# Tuning a nanobody against a bacterial mannosyltransferase

A tyrosine stands in a surface loop of the target, offering a flat ring to lean against and a hydroxyl for hydrogen bonding. It belongs to a bacterial GDP-mannose-dependent alpha-(1-6)-phosphatidylinositol monomannoside mannosyltransferase, and the sequence here may cover just one domain. The binder is a nanobody (VHH) of 126 residues. All structures and binding outcomes below are computed predictions, with no measured affinities behind them.

Target sequence: MEEKEDFYLTASRMVPYKKIDLIVEAFSQLPDKRLIVIGDGPDMGKIRKKATKNIELLGYQPFPVLKEYMQRARAFVFAAEEDFGIIPVEAQACGTPVIAYGKGGSLETVLASETGTFFYQQTAAAIVAAVHDFERKQVSFDPLKIRKHAEKFSSQRFESEIKQYVEEKLGDFITTPADCFA

Starting nanobody: QVQLQESGGGLVQAGGSLRLSCAASGNLSDFAWLGWYRQAPGKERELVASITRSGFTNYADSVKGRFTISRDNAKNTVYLQMNSLKPEDTAVYYCAAERTDDDSDYFSYFGHPTYWGQGTQVTVSS

This is the structural model for those sequences.
């Protein structure tokens, strides 16, 4: 169903280890390539300062909106090191290739030249090079095969969803002022 | 504590207009986004429109060009202007929101909005 559109996507909470500022810095050096950035957080000020006119900052979005962007994106860019990064799996479940930092969980969830490509340094230059490498290889990325690969991680995706739901409800409960329960 | 209170629902003939309002307790700037979901009988709740803190808007394909979401920070209120209404728009409309201080990952399939209003009925007669 989803036709891939001519934009790159990144999405996460805007905290330092997610390295969204590096992704934005990289795409400021690629003015002919459109980047859409979804999320909000403490780093948003730095990210705004680095964004050039080819970079659209959409803020934190409802999940259905994020999913639509993932389905339509040319590729998803992921620069973080995480044990198991659910984000690259979610993008692949939408049939979208991932340009990922090749360390940690991404090495287990992204298949080089089949579902994505890697860069090996958390630098803007490495991301720029990876975008060019991705475009040279783009013919090899089949959305149906990418989606099928992501199915291997269905139980991990489900477990992550349960954990986040519980954390959201506990976080909301804990942050409610005590006078609401007196 | 966040409370969302909808108003403006009702019965309208096809082709007509309604404006829904959602009054929030506290400051709208504390929300990453606010929006409207709707649920028709026997259907799942679906996102209709959303607006972020910076003013970015999104719409379901079924309502693009007919509905407009807006916000008034001074009144702590979000509006949904619904024009050219169709019988298919008949549903309970819910105001929904998510705060900026939520640590949850965007990628949870259970990432339902944390805050909901009680809902307001919109009925579009043919």
């Amino acid at each position: 169903m989803e036709e891939k559109e001519d934009f790159y996507l990144t999405a996460s909470r805007m905290v330092p280890y997610k390295k969204i500022d590096l992704i934005v810095e990289a795409f400021s050096q690629l003015p002919d390539k459109r980047l859409i950035v979804i999320g909000d957080g403490p780093d948003m000020g730095k990210i705004r300062k680095k964004a050039t006119k080819n970079i659209e900052l959409l803020g934190y979005q409802p999940f259905p909106v994020l999913k639509e962007y993932m389905q339509r994106a040319r590729a998803f860019v992921f620069a973080a090191e995480e044990d198991f990064g659910i984000i690259p799996v979610e993008a692949q479940a939408c049939g979208t290739p991932v340009i990922a930092y090749g360390k940690g969980g991404s090495l287990e969830t992204v298949l080089a030249s089949e579902t994505g490509t890697f860069f090996y340094q958390q630098t803007a230059a490495a991301i720029v090079a990876a975008v060019h490498d991705f475009e040279r290889k783009q013919v090899s990325f089949d959305p149906l095969k990418i989606r099928k690969h992501a199915e291997k991680f269905s139980s991990q995706r489900f477990e992550s969803e349960i954990k986040q739901y519980v954390e959201e409800k506990l976080g909301d409960f804990i942050t409610t002022p005590a006078d609401c329960f007196a | 504590q966040v409370q969302l209170q909808e108003s403006g629902g009702g019965l309208v003939q096809a082709g007509g207009s309604l404006r829904l309002s959602c009054a929030a307790s506290g400051n709208l700037s504390d929300f990453a986004w606010l929006g409207w979901y709707r649920q028709a009988p026997g259907k799942e709740r679906e996102l209709v429109a959303s607006i972020t803190r910076s003013g970015f808007t999104n719409y379901a394909d079924s309502v693009k060009g007919r509905f407009t979401i807006s916000r008034d920070n001074a009144k702590n209120t979000v509006y949904l202007q619904m024009n050219s209404l169709k019988p298919e728009d008949t549903a309970v409309y819910y105001c929904a929101a998510e705060r900026t201080d939520d640590d949850s990952d965007y990628f949870s399939y259970f990432g339902h909005p944390t805050y909901w209003g009680q809902g307001t009925q919109v009925t579009v007669s043919s």

Residues are numbered sequentially along each chain, without an antibody numbering scheme. The loop tyrosine is target Tyr60, and the binder starts with Ala32, Trp33, Glu98 and Tyr106 against it. Binder Leu47 and Ser50 meet target Pro62, binder Arg53 forms a salt bridge with target Asp40, and the aromatic residues of CDR3 cover a largely hydrophobic patch.

Each candidate makes one substitution in the template, meaning the best design so far, and is compared with it.

## 1. N58Y

With N58Y in CDR2, computed binding goes up. Binder Asn58 hydrogen-bonds to target Gln61 and touches Val65. The tyrosine gives up Gln61, keeps Val65 and reaches along the target helix to hydrogen-bond with Glu68. A ring tipped with a hydroxyl plausibly suits this pairing of a hydrophobic and an acidic residue.

Elsewhere, binder Glu98 gains a hydrogen bond to target Tyr60, while binder Ser50 leaves target Pro62. This candidate becomes the template.

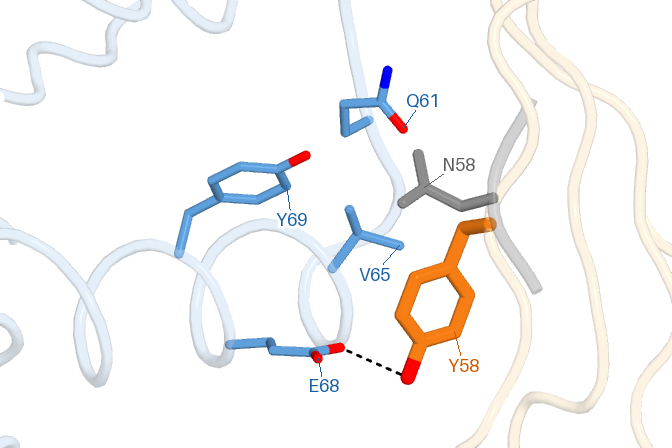
N58Y beside target Gln61, Val65, Glu68 and Tyr69, with the old side chain gray, the new one orange and target residues blue. These views use one predicted model apiece and draw its polar contacts as dashes; the text goes by what most predictions agree on, which may be fewer bonds.

## 2. W33Y

W33Y, in CDR1, makes the modelled interaction much weaker. Binder Trp33 spans target Tyr60, Gln61 and Pro62. Tyrosine misses Gln61, and the hydrogen bond from binder Glu98 to target Tyr60 also disappears. A single ring seems too small to cover this stretch of loop, so Trp33 stays.

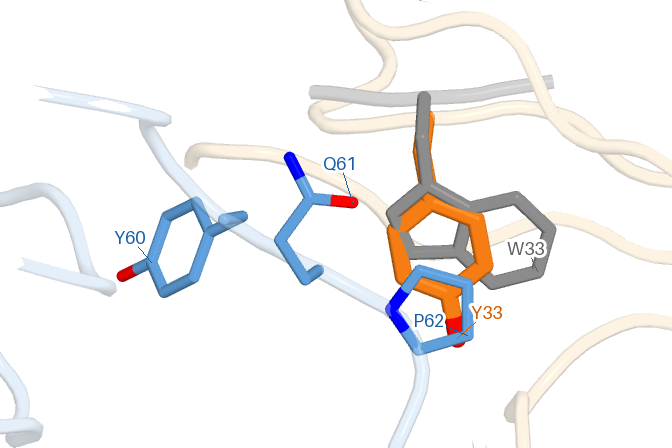
W33Y with target Tyr60, Gln61 and Pro62.

## 3. Y109V

After Y109V in CDR3, predicted binding is essentially unchanged. In the template, binder Tyr109 rests against target Gln164. The nanobody resettles with valine against target Ile87, and binder Phe110 loses target Tyr165. Trading these contacts at no clear cost suggests that they contribute little. The substitution is not carried forward.

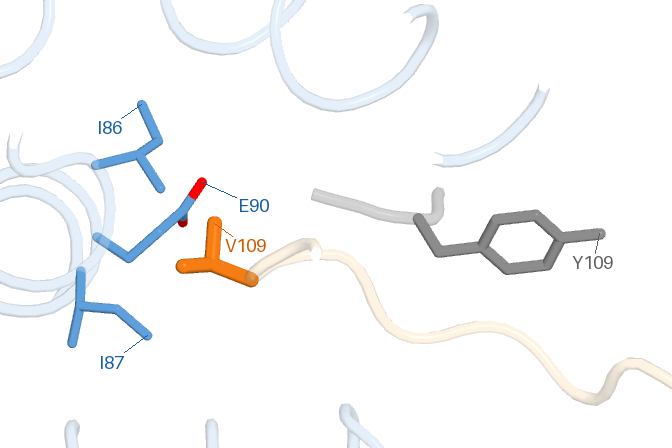
Y109V near target Ile86, Ile87 and Glu90, with the two designs superimposed.

## 4. E98D

The predicted effect of E98D, in CDR3, is strongly negative. Binder Glu98 both lies against target Tyr60 and hydrogen-bonds to it, whereas the aspartate candidate cannot be placed reliably on the target. The charge is the same but the side chain is one methylene shorter, so reach probably matters here. The template keeps Glu98.

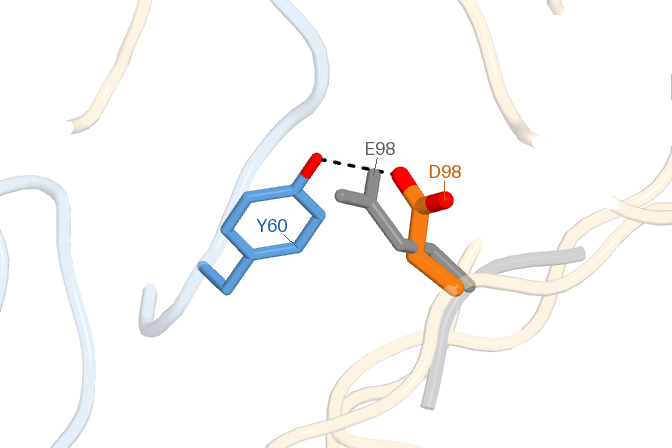
E98D next to target Tyr60.

## 5. D101G

Computed binding goes down sharply with D101G in CDR3. Binder Asp101 has no persistent target contact in this template, and glycine only grazes target Arg13. Yet the nanobody moves, and binder Glu98 loses its hydrogen bond to target Tyr60. Glycine allows many more backbone conformations, so it may loosen the loop that presents Glu98. Asp101 is retained.

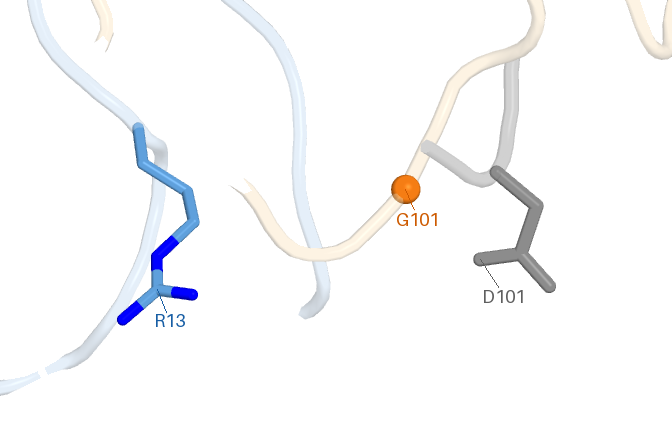
D101G near target Arg13.

## 6. Y58T

Y58T, in CDR2, is expected to hurt considerably. Threonine still touches target Val65 but loses Glu68, including the hydrogen bond that binder Tyr58 makes there. Binder Ser50 returns to target Pro62, while binder Glu98 loses its bond to target Tyr60. Threonine has a hydroxyl too, but apparently holds it too close to the backbone to reach the acid. Tyr58 remains.

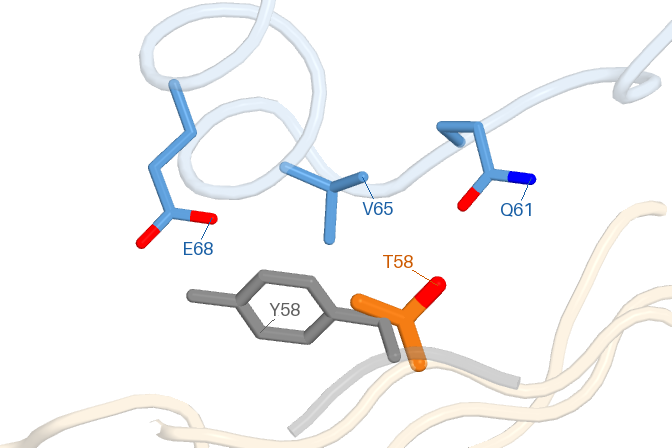
Y58T with target Gln61, Val65 and Glu68.

## 7. W33L

With W33L in CDR1, predicted binding is greatly reduced. Binder Trp33 covers target Tyr60 through Pro62, but leucine yields no dependable model of the complex. Neither a smaller ring nor a branched hydrophobic group replaces tryptophan, which suggests that its broad, flat face is what counts. The template is unaltered.

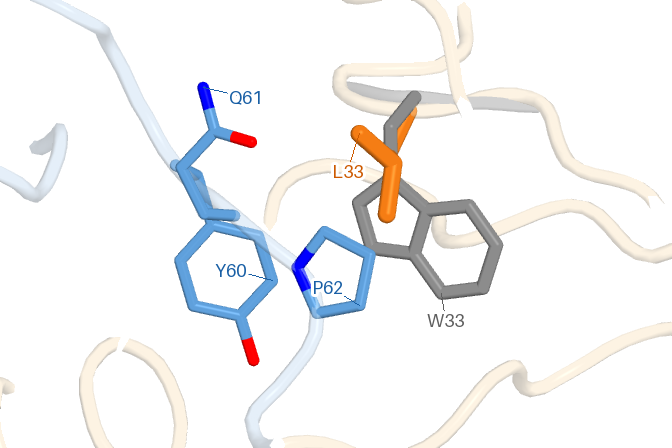
W33L with target Tyr60, Gln61 and Pro62, the two designs superimposed.

## 8. T52R

The modelled interaction gets far weaker with T52R in CDR2. Binder Thr52 only brushes target Leu58, Tyr60 and Gln61, and with arginine the placement of the nanobody becomes uncertain. Light contact need not mean spare room: a long, charged side chain may crowd this loop, which offers no acid among those residues. Thr52 is kept.

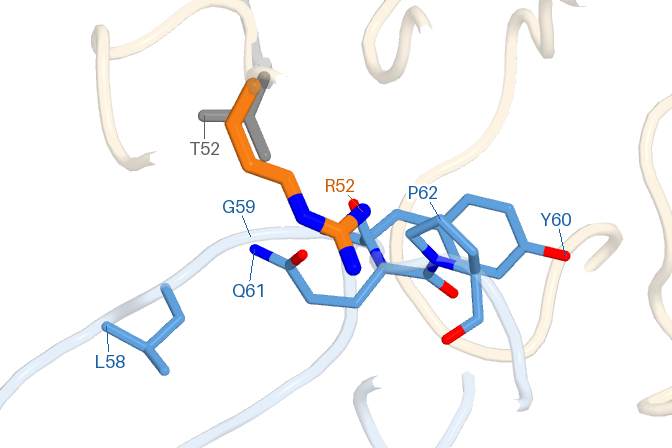
T52R alongside target Leu58, Gly59, Tyr60, Gln61 and Pro62, the two designs superimposed.

## 9. A32Y

With A32Y in CDR1, predicted binding is improved. Binder Ala32 touches only target Tyr60, whereas tyrosine lies against both Tyr60 and Asp40, linking two target loops.

The nanobody also changes its seating. Binder Ser50 regains target Pro62, and binder Gly111 forms a backbone-to-backbone hydrogen bond with target Phe63. Binder Tyr106 gives up target Tyr60, Leu66 and a hydrogen bond to the Gln61 backbone. The gain may therefore come from the rearrangement as well as the new ring. This candidate, carrying A32Y/N58Y, becomes the template.

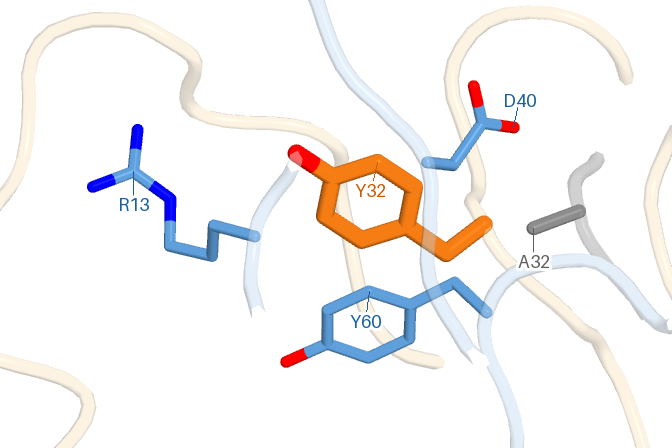
A32Y among target Arg13, Asp40 and Tyr60.

## 10. Y32F

Y32F, in CDR1, has a large negative predicted effect. Binder Tyr32 sits against target Asp40 and Tyr60, but phenylalanine produces no trustworthy bound arrangement. Only the hydroxyl is missing, so a wholly nonpolar ring may be ill suited to a spot beside an acid. No hydrogen bond is assigned to that hydroxyl, however, and the contacts do not explain so large a drop. Tyr32 stays.

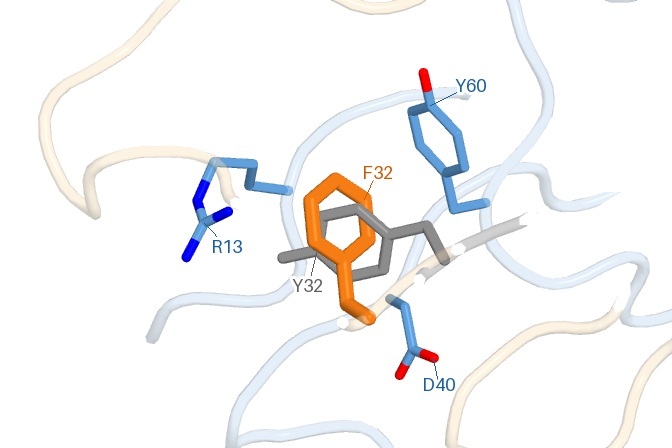
Y32F among target Arg13, Asp40 and Tyr60.

## 11. Y58R

For Y58R in CDR2, computed binding goes down steeply. Binder Tyr58 covers target Val65 and hydrogen-bonds to Glu68. Arginine could in principle pair with that glutamate, yet no convincing complex emerges. Taken with asparagine and threonine, this suggests that the position benefits from a rigid ring with a polar tip. The template retains Tyr58.

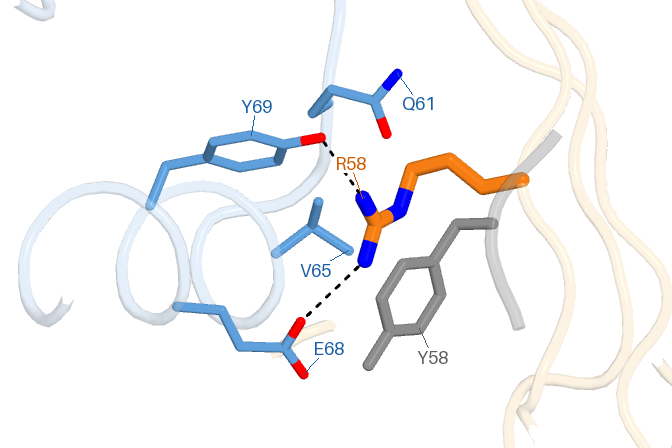
Y58R beside target Gln61, Val65, Glu68 and Tyr69.

## 12. G111V

G111V, in CDR3, greatly weakens the modelled interaction. Binder Gly111 hydrogen-bonds to target Phe63 through the two backbones, while the valine candidate has no well-defined position on the target. Such a bond needs close approach, which a branched side chain could obstruct. Gly111 is kept.

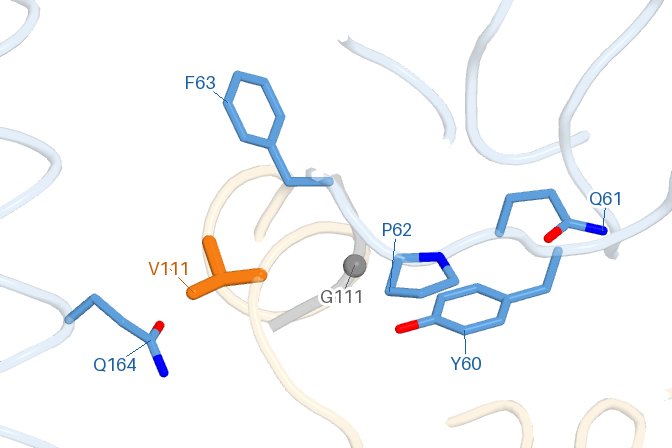
G111V near target Tyr60, Gln61, Pro62, Phe63 and Gln164.

## 13. S50G

S50G, in CDR2, is expected to hurt a great deal. Binder Ser50 nestles against target Pro62, and glycine leaves the binding mode unresolved. Removing the side chain may open a gap or loosen the binder's strand. The lost contact alone is an incomplete explanation, since the first candidate does well without it. Ser50 remains.

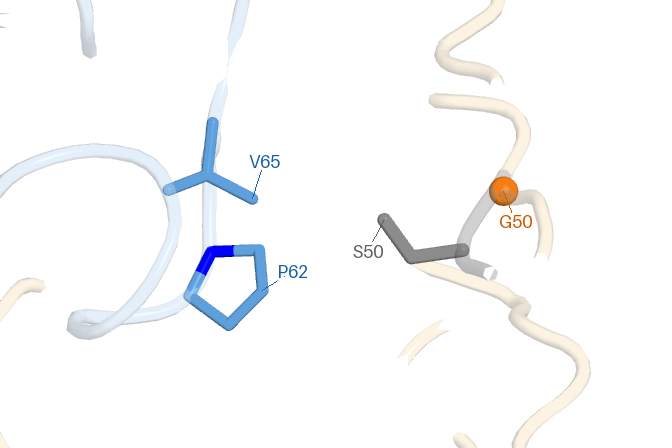
S50G with target Pro62 and Val65.

## 14. S108R

Predicted binding is sharply reduced by S108R in CDR3. Binder Ser108 just skims target Ile86, and arginine finds no lasting partner. The nanobody shifts, separating binder Ser50 from target Pro62. The added bulk or charge may disturb CDR3 while earning nothing in return. The candidate is set aside.

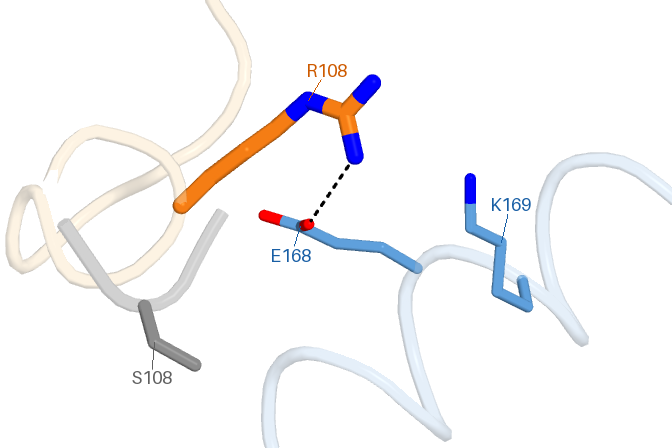
S108R with target Glu168 and Lys169, the two designs superimposed.

## 15. R53N

With R53N in CDR2, the predicted effect is heavily negative. Binder Arg53 forms a salt bridge with target Asp40. Asparagine is shorter and neutral, and its candidate cannot be modelled on the target with any certainty. The charge pair probably anchors this side of the interface, so Arg53 stays.

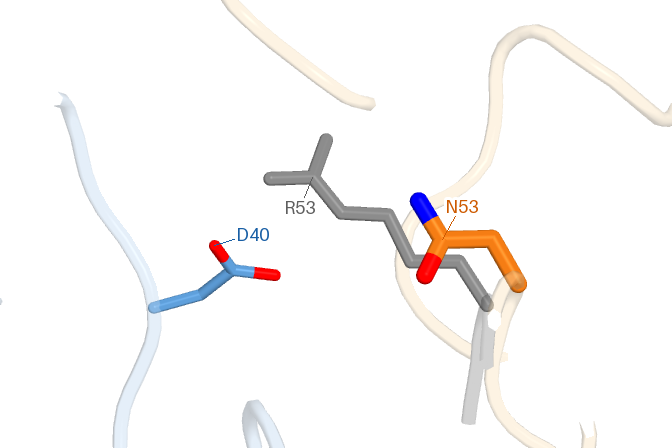
R53N near target Asp40.

## 16. F56S

Computed binding goes down with F56S in CDR2. Binder Phe56 leans against target Leu58 and Gln61, whereas serine makes no consistent contact. A small polar group presumably leaves the leucine uncovered. The loss is clear but milder than the others, which fits a supporting role. The template keeps Phe56.

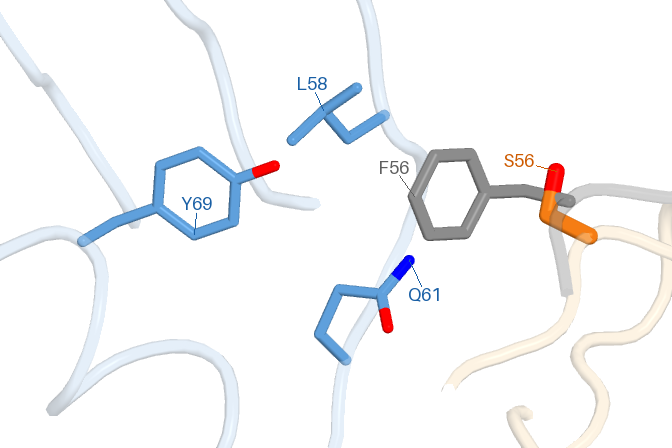
F56S with target Leu58, Gln61 and Tyr69.

## 17. G111S

The modelled interaction becomes much weaker with G111S in CDR3. The template's backbone bond between binder Gly111 and target Phe63 gives way to a complex too uncertain to interpret. Since even serine fares poorly, as valine does, the position may lack room for any side chain or need a backbone shape that favors glycine. Gly111 remains.

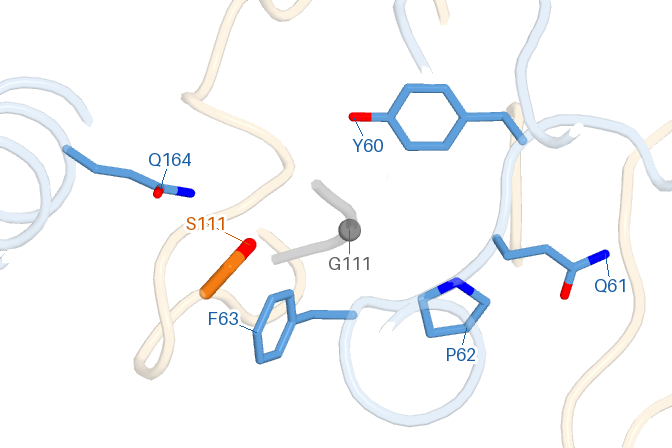
G111S near target Tyr60, Gln61, Pro62, Phe63 and Gln164, the two designs superimposed.

## 18. Y32T

Y32T, in CDR1, is expected to hurt substantially. Threonine keeps target Tyr60 but loses the Asp40 contact that binder Tyr32 makes. The nanobody moves, with binder Trp33 leaving target Gln61 and binder Ser50 leaving target Pro62. Alongside alanine and phenylalanine, this suggests that the ring and hydroxyl are useful together. The template keeps Tyr32.

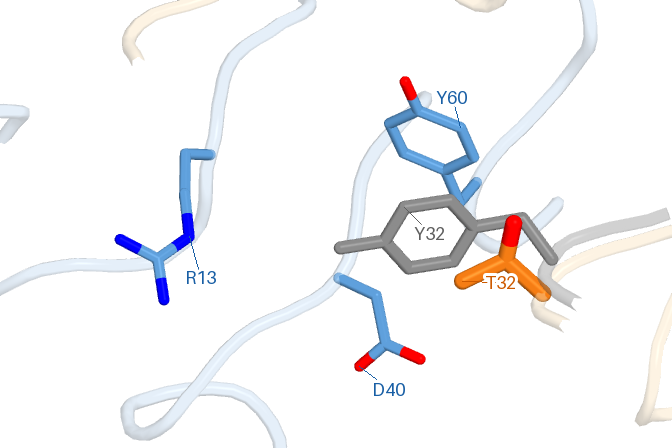
Y32T among target Arg13, Asp40 and Tyr60.

## The resulting design

The best design is candidate 9, A32Y/N58Y. Its predicted binding is far better than that of the starting nanobody, and its interface is modelled with confidence.

Final sequence: QVQLQESGGGLVQAGGSLRLSCAASGNLSDFYWLGWYRQAPGKERELVASITRSGFTYYADSVKGRFTISRDNAKNTVYLQMNSLKPEDTAVYYCAAERTDDDSDYFSYFGHPTYWGQGTQVTVSS

In this model, CDR3 meets the target differently from the start. Binder Asp101 and Ser104 make hydrogen bonds involving backbone atoms with target Arg13, and binder Asp102 rests against target Pro42. The aromatic residues from binder Tyr106 to Phe110 no longer feature among the main contacts.

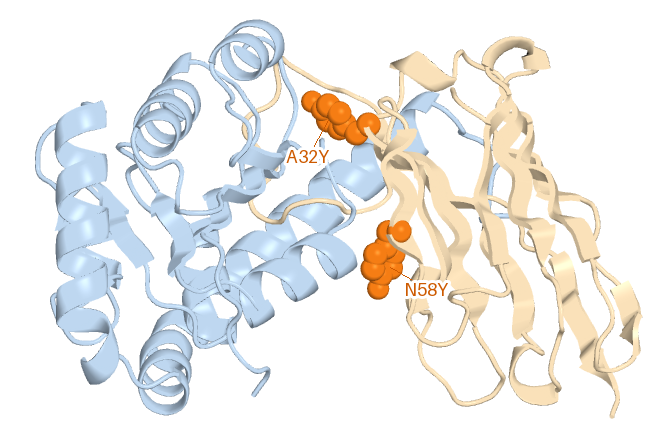
The whole final complex, with the target pale blue, the binder pale orange and the side chains that differ from the start as orange spheres.

## What this target wants from a binder

The predictions favor a binder that encloses the target stretch from Tyr60 to Phe63. That calls for a broad tryptophan at binder position 33, a full-length glutamate at 98 to bond with target Tyr60, and glycine at 111 for backbone pairing with target Phe63. Binder Ser50 and the untested framework residue Leu47 sit against target Pro62.

On the flanks, the models prefer side chains that reach the target's acids. Binder Tyr32 and Arg53 meet target Asp40, while binder Tyr58 covers target Val65 and bonds to Glu68. Binder Phe56 adds hydrophobic cover for target Leu58, and binder position 109 accepts either tyrosine or valine.

The predictions argue against shrinking the main contact residues, removing the hydroxyl of binder Tyr32 or giving binder position 111 a side chain. They also disfavor arginine at binder positions 52, 58 and 108, and glycine at 50 and 101. Even conservative substitutions, and those at positions with little direct contact, can carry a large predicted cost.